Side-chain replacements in a minibinder against a DUF4468 domain-containing protein

The binder covered a stretch of β-strands and adjoining loops on the target, a DUF4468 domain-containing protein from Bacteroidota, together with a hydrophobic segment near the target's N-terminus. All structures and effects described here are unverified predictions of a structural model, not measurements.

Target sequence: MRKLLWLLPVAIILCACPFESKVPLAAAPVEPVDTTMFGYWYGIVKDGSDFFGIEALDITKQSDSTYSIIRYGKAIKGDIILPDTAYFTGYTSYVGDTKFMNVETTIVLVENRRNKQPIITKEKVYYMAKFEMRNDTLQLKTISESFSPTKKIFNTPDQLKTMVTDLLAQKKNIYDDLYSLSYRKIPKPQPFKSF

Starting binder, 83 residues: GLRGRMVFGEYSSEDEFYALIYEFLDLVDEVEDEFEEEYGLPSGPRTFTVYYNPGNTPLTIYFKPRDRYDLLFFELLLRRRRQ

The predicted pose of the binder on its target:
Amino acid sequence: MRKLLWLLPVAIILCACPFESKVPLAAAPVEPVDTTMFGYWYGIVKDGSDFFGIEALDITKQSDSTYSIIRYGKAIKGDIILPDTAYFTGYTSYVGDTKFMNVETTIVLVENRRNKQPIITKEKVYYMAKFEMRNDTLQLKTISESFSPTKKIFNTPDQLKTMVTDLLAQKKNIYDDLYSLSYRKIPKPQPFKSF
Amino acid sequence: GLRGRMVFGEYSSEDEFYALIYEFLDLVDEVEDEFEEEYGLPSGPRTFTVYYNPGNTPLTIYFKPRDRYDLLFFELLLRRRRQ
Repeated sequence: MRKLLWLLPVAIILCACPFESKVPLAAAPVEPVDTTMFGYWYGIVKDGSDFFGIEALDITKQSDSTYSIIRYGKAIKGDIILPDTAYFTGYTSYVGDTKFMNVETTIVLVENRRNKQPIITKEKVYYMAKFEMRNDTLQLKTISESFSPTKKIFNTPDQLKTMVTDLLAQKKNIYDDLYSLSYRKIPKPQPFKSF
Repeated sequence: GLRGRMVFGEYSSEDEFYALIYEFLDLVDEVEDEFEEEYGLPSGPRTFTVYYNPGNTPLTIYFKPRDRYDLLFFELLLRRRRQ
């Protein structure tokens, strides 16, 4: 009777996989920050029609051309709340008429190897999201892991920008449509402590 | 594609962060033994993504299954994680 309670039904939480790039769409942050972006943004992450989780963004100025972005994620499954806090640096750039946020963070890749020392590597990576501000609503669409049919590794921002430009010109859908990321600006709530 | 996510402990320093990663790897080794015994297949190397950020106390581990056996492995892994 006491056994198996540690086997919770949160066994696999499948998230949309954004394209995780070694390079951004623009080599350097040159666009001034937009002060209307600053604040707390609150949204519900959905998978189609289902409730999946709660997400908040705390966006502040890091420099004249970069944003500090703190993402507070809560996944709710049954009675379990799974807090997740992530820190990013962001800056905007254009591909044609489409405005993107380039989001930088550091990851730690952990490779287990049978009967060998693990390989642990620290990497800087970039995610890209198209964004639009409509009234008090911020809409984000991340570039999907599967956005490119042919090339998966880009070594320069110009290579990535060229691929994105070509795909948008062909009217291809490069975004992750599984999740709707729509945020409303709200007063600053008290953040949750870790559990 | 899709990624799985799990929380594995809490940390308040970079040293504790890496200590938790090695505890996690010990669990992975145990699950690899169970997986090979149950399915009769060699358990190849698997890669996990972990974020370290100041003020982030839960260790959150992301994994991308390559096939159905990765899904089964990650199911076993989540069942056996410490509470």

The binder's second strand paired with the target strand running from Val108 to Asn112, and its first helix lay across the same residues, reaching the target's Arg114. Its first strand ran along the target's Ile13 to Cys17. Each mutant was made from, and compared with, the best design so far, called the template.

The first mutant changed leucine 25 to valine, threonine 47 to lysine and arginine 79 to phenylalanine. Leu25, in the first helix, had rested on the target's Val110, Asn112 and Pro118, second-strand Thr47 on Leu109, and second-helix Arg79 only marginally on Trp6. Predicted binding was essentially unchanged, and the template was kept. The shorter valine reached only Pro118, the lysine lay against the target's Glu111, and the phenylalanine found no stable partner.

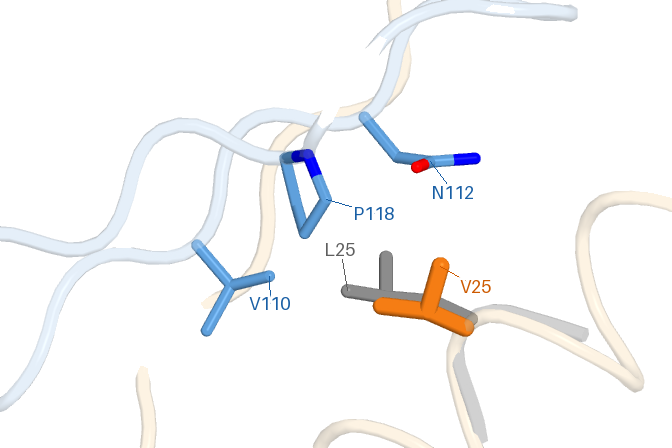
Leucine 25 to valine beside the target's Val110, Asn112 and Pro118, with the old side chain gray, the new one orange and target residues blue. Only one of the repeated predictions is pictured each time, with dashes for its possible hydrogen bonds; the discussion ignores those that don't recur across predictions.

The next changed arginine 3 to isoleucine, glutamate 36 to leucine and glutamate 75 to aspartate. Arg3 had formed a backbone hydrogen bond with the target's Cys15 and touched Cys17, first-helix Glu36 had a salt bridge to Arg114, and second-helix Glu75 had no lasting contact. Computed binding stayed about level, so none was retained. Ile3 still touched Cys17, Leu36 lay against Arg114, and Asp75 grazed the target's Leu8. Nonpolar contact may have offset the lost polar bonds.

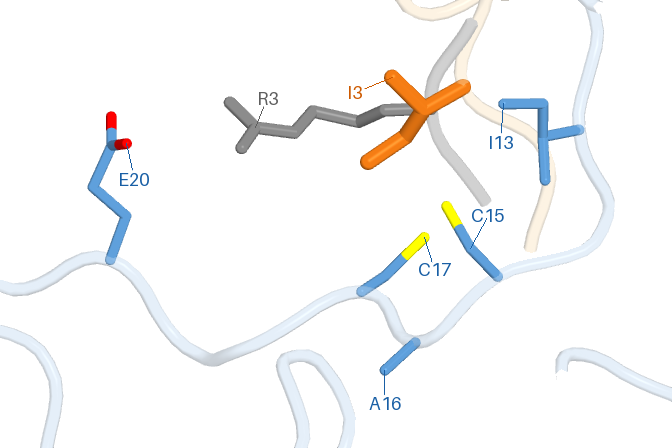
Arginine 3 to isoleucine, with the target's Ile13, Cys15 and Cys17.

Aspartate 33 to glutamate, phenylalanine 74 to tryptophan and glutamine 83 to histidine were tested together. Only Asp33, in the first helix, had engaged the target steadily, through a salt bridge to Arg114. The predicted effect was neutral, and the template stood. None of the new side chains held a contact, and the binder's Glu32 also let go of Arg114, suggesting that some charge pairing there was dispensable.

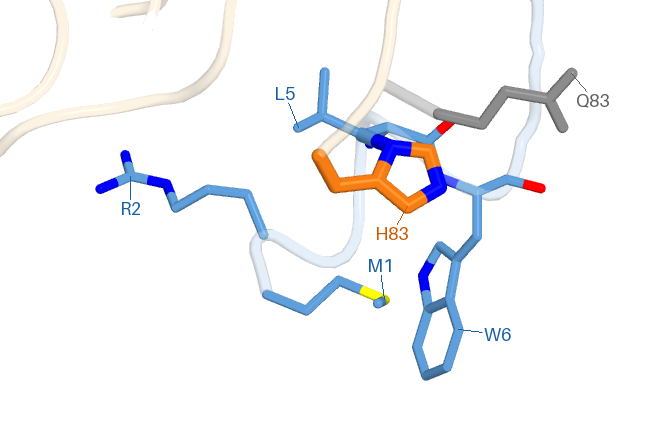
Glutamine 83 to histidine near the target's Met1, Arg2, Leu5 and Trp6, with the old binder superimposed on the new pose.

Another mutant combined glutamate 32 to aspartate, threonine 49 to arginine and tyrosine 52 to leucine. First-helix Glu32 had bonded to the target's Asn112 and Arg114, second-strand Thr49 had touched Ile107 and Leu109, and Tyr52, in the following loop, had no steady partner. The modelled interface improved, and this mutant became the template. The binder shifted, with Asp32 resting against Arg114 and Arg49 forming a salt bridge to the target's Glu20 while still touching Leu109. Leu52 contacted the target's Thr106 and Lys122 and made a backbone hydrogen bond to Thr106. The new charge pair and longer strand pairing plausibly helped, although their shares could not be separated.

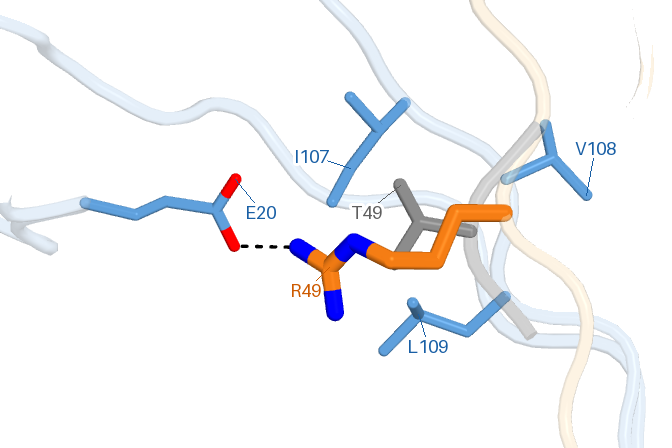
Threonine 49 to arginine, with the target's Glu20, Ile107, Val108 and Leu109.

Isoleucine 21 to glutamine altered a first-helix residue that sat on the target's Val110. Predicted binding was greatly reduced, and the replacement was discarded. Glutamine only skimmed the target's Val108, Val110 and Ile120, a nonpolar patch that probably offered its amide no hydrogen-bond partner.

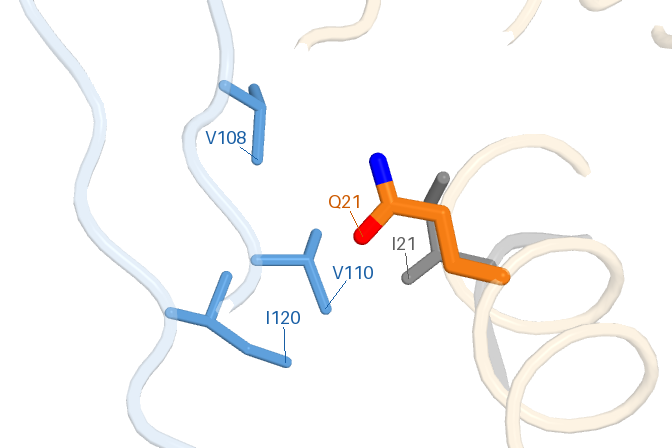
Isoleucine 21 to glutamine, facing the target's Val108, Val110 and Ile120.

Asparagine 53 to aspartate changed a loop residue that lay on the target's Tyr87 and hydrogen-bonded to the backbone of Thr85 and Tyr87. Computed binding went down, so asparagine stayed. Aspartate kept the ring contact but lost the hydrogen bonds. A negative charge near backbone carbonyls may have been poorly tolerated.

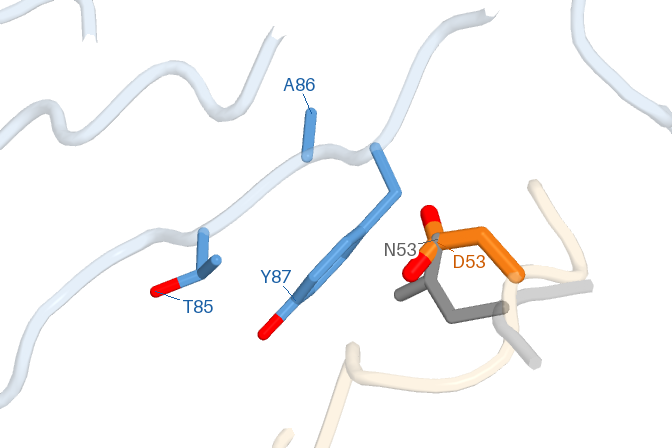
Asparagine 53 to aspartate, with the target's Thr85, Ala86 and Tyr87.

Arginine 49 to asparagine replaced the side chain that paired with the target's Glu20 and lay along Leu109. The modelled interface deteriorated sharply, and Arg49 was retained. Asparagine still hydrogen-bonded to Glu20 but no longer covered Leu109. Arginine's charge, its long aliphatic stem, or both therefore appeared to matter.

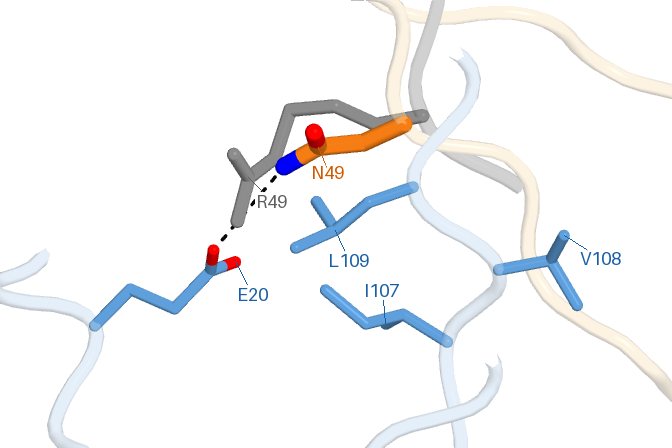
Arginine 49 to asparagine, with the target's Glu20, Ile107 and Leu109.

Tyrosine 22 to phenylalanine was combined with glutamate 36 to lysine and arginine 68 to glutamate. First-helix Tyr22 had touched the target's Ile120, Glu36 had paired with Arg114, and second-helix Arg68 had no stable contact. The combination was computed to be highly unfavorable and was dropped. Phe22 still met Ile120, Glu68 brushed the target's Leu4, and Lys36 had no partner. Repulsion between Lys36 and Arg114 was a plausible cause, since the mutant carrying neutral leucine there had held level, but it was not tested alone.

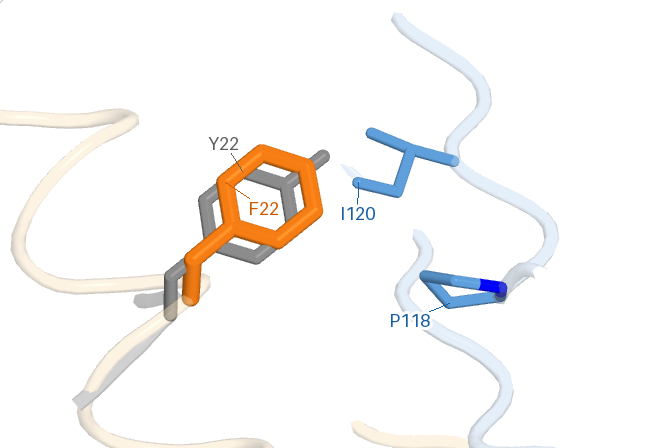
Tyrosine 22 to phenylalanine, with the target's Pro118 and Ile120.

A further mutant carried arginine 5 to threonine, phenylalanine 48 to histidine and leucine 71 to tyrosine. First-strand Arg5 had bound the target's Leu82 and formed a salt bridge with Asp84, Phe48 had paired with the backbone of Val110, and second-helix Leu71 had no steady contact. The predicted effect was strongly negative, leaving the template in place. The binder moved, and Thr5 scarcely reached Asp84. His48 kept the strand pairing and touched Val110, while Tyr71 remained unengaged. Losing the arginine's contacts or making position 48 more polar could each have contributed.

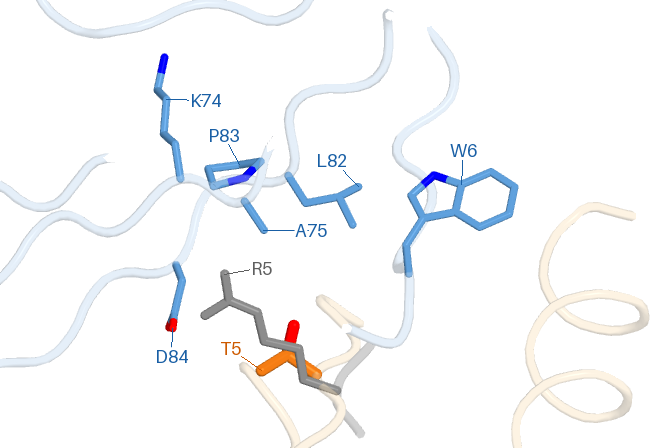
Arginine 5 to threonine, with the target's Leu82, Pro83 and Asp84.

Asparagine 53 to glutamine lengthened the loop side chain that bonded to the target's Thr85 and Tyr87. Predicted binding hardly moved, and the template was kept. Glutamine lay against the target's Pro83 and Tyr87 without the backbone hydrogen bonds. Their loss alone thus seemed insufficient to explain the aspartate result, which may have reflected charge or shorter reach.

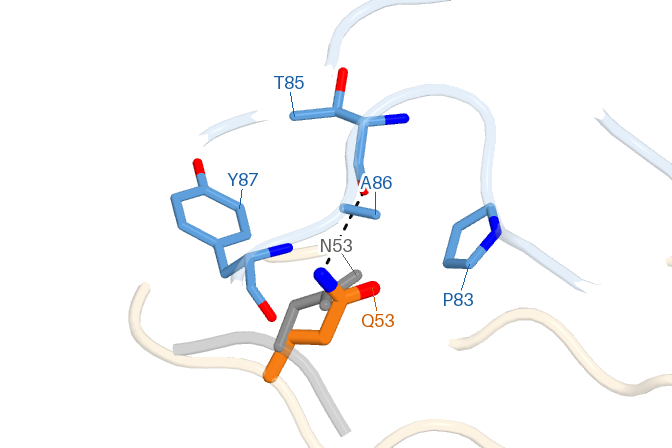
Asparagine 53 to glutamine, with the target's Pro83, Thr85 and Tyr87.

Phenylalanine 17 to tryptophan, aspartate 33 to serine and leucine 52 to tyrosine came next. First-helix Phe17 had rested on the target's Val108, Asp33 had paired with Arg114, and Leu52 had engaged Thr106 and Lys122. Computed binding fell steeply, and all three were set aside. In a shifted pose, Trp17 stayed on Val108, but Ser33 and Tyr52 held no contacts. Tyrosine had also been unengaged in the starting design, hinting that leucine fitted better, though the other replacements might have shared the blame.

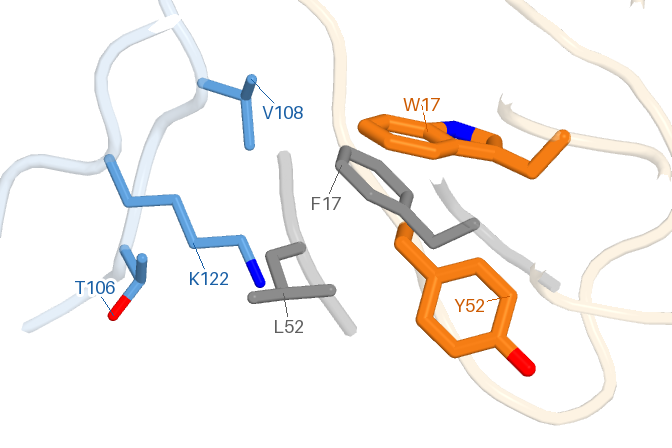
Leucine 52 to tyrosine and phenylalanine 17 to tryptophan, with the target's Thr106, Val108 and Lys122.

Arginine 3 to methionine changed a first-strand residue that by then only grazed the target's Ile12. The modelled interface was about as good as before, and Arg3 remained. Methionine touched the target's Cys15 and made a backbone hydrogen bond with Ile13. As with the isoleucine mutant, the position appeared tolerant.

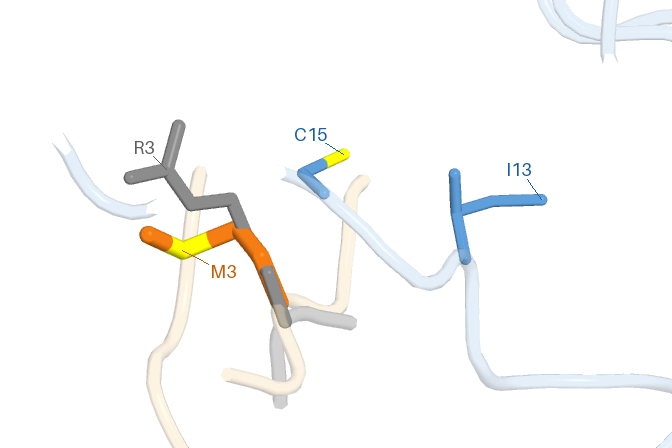
Arginine 3 to methionine, with the target's Ile13 and Cys15.

Aspartate 33 to threonine and glutamate 36 to glutamine were joined by phenylalanine 48 to leucine. Both acids had formed salt bridges with the target's Arg114, and Phe48 had paired with Val110. Predicted binding was much reduced, so the mutant was not carried forward. Leu48 preserved the backbone pairing, but Thr33, Gln36 and the binder's Asp32 all lost hold of Arg114. Removing both charges may have released this end of the helix, although a cost from losing the phenyl ring could not be excluded.

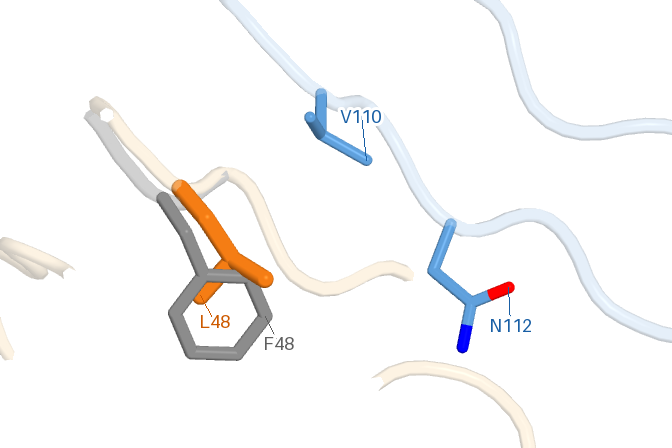
Phenylalanine 48 to leucine, with the target's Val110 and Asn112.

Valine 7 to arginine, aspartate 32 to glutamate and proline 58 to glutamine were then made together. First-strand Val7 had touched the target's Pro83, Asp32 had rested on Arg114, and third-strand Pro58 had brushed Thr85. The predicted effect was negative, and the template was unaltered. The binder shifted, bringing Arg7 onto the target's Leu82 and Gln58 just within reach of Pro83. Glu32 regained its bonds to Asn112 and Arg114, while several first-strand contacts disappeared. The contacts did not single out a cause.

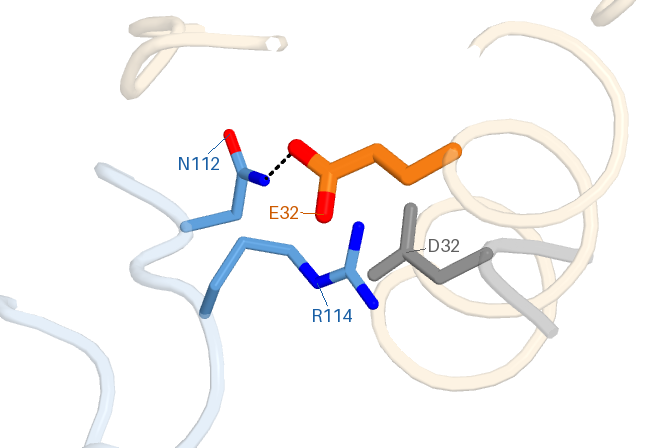
Aspartate 32 to glutamate, with the target's Asn112 and Arg114.

Tyrosine 51 to phenylalanine removed the hydroxyl from a second-strand ring lying on the target's Ala86, Thr105 and Ile107. The replacement was computed to be favorable and was adopted. Phenylalanine kept the same partners, so the contacts alone did not explain the gain. The hydroxyl had bonded to the target's Tyr127 in the starting design but not in the template, and may have been costly to bury without a partner.

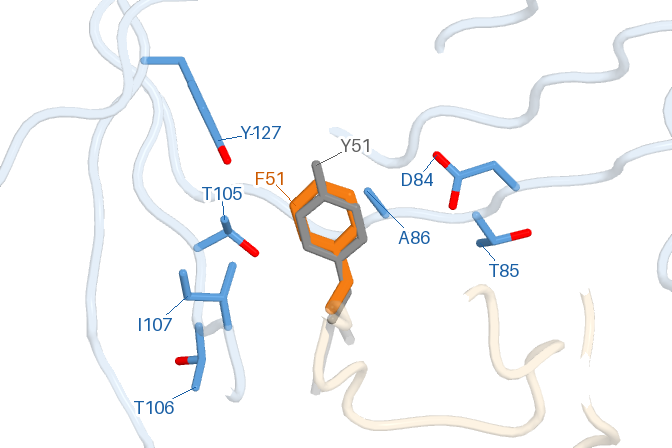
Tyrosine 51 to phenylalanine, with the target's Ala86, Thr105, Ile107 and Tyr127.

This mutant was the best design overall, with a confidently modelled interface and predicted binding far better than at the start. It carried glutamate 32 to aspartate, threonine 49 to arginine, tyrosine 51 to phenylalanine and tyrosine 52 to leucine.

Final binder: GLRGRMVFGEYSSEDEFYALIYEFLDLVDEVDDEFEEEYGLPSGPRTFRVFLNPGNTPLTIYFKPRDRYDLLFFELLLRRRRQ

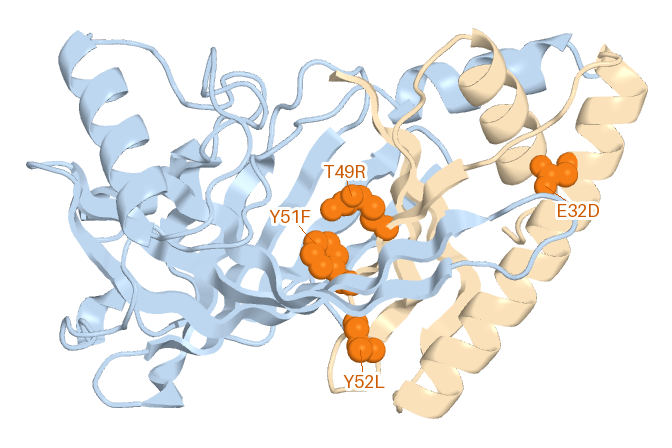
The final complex, with the target pale blue, the binder pale orange and the side chains that differ from the start as orange spheres.

Taken together, the predictions favored a binder strand paired with the target from Thr106 to Asn112, backed by a helix presenting nonpolar side chains to Val108, Val110 and Ile120. Single replacements supported hydrophobic isoleucine at binder position 21, long, positive arginine at 49 facing the target's Glu20, phenylalanine at 51, and a neutral amide at 53 beside the target's Tyr87. Combined replacements more tentatively supported leucine at 52, phenylalanine at 48, arginine at 5 near the target's Leu82 and Asp84, and acidic residues facing Arg114. The predictions argued against glutamine at 21, asparagine at 49 and aspartate at 53 and, less certainly, against placing a positive charge beside the target's Arg114 or neutralizing binder positions 33 and 36 together.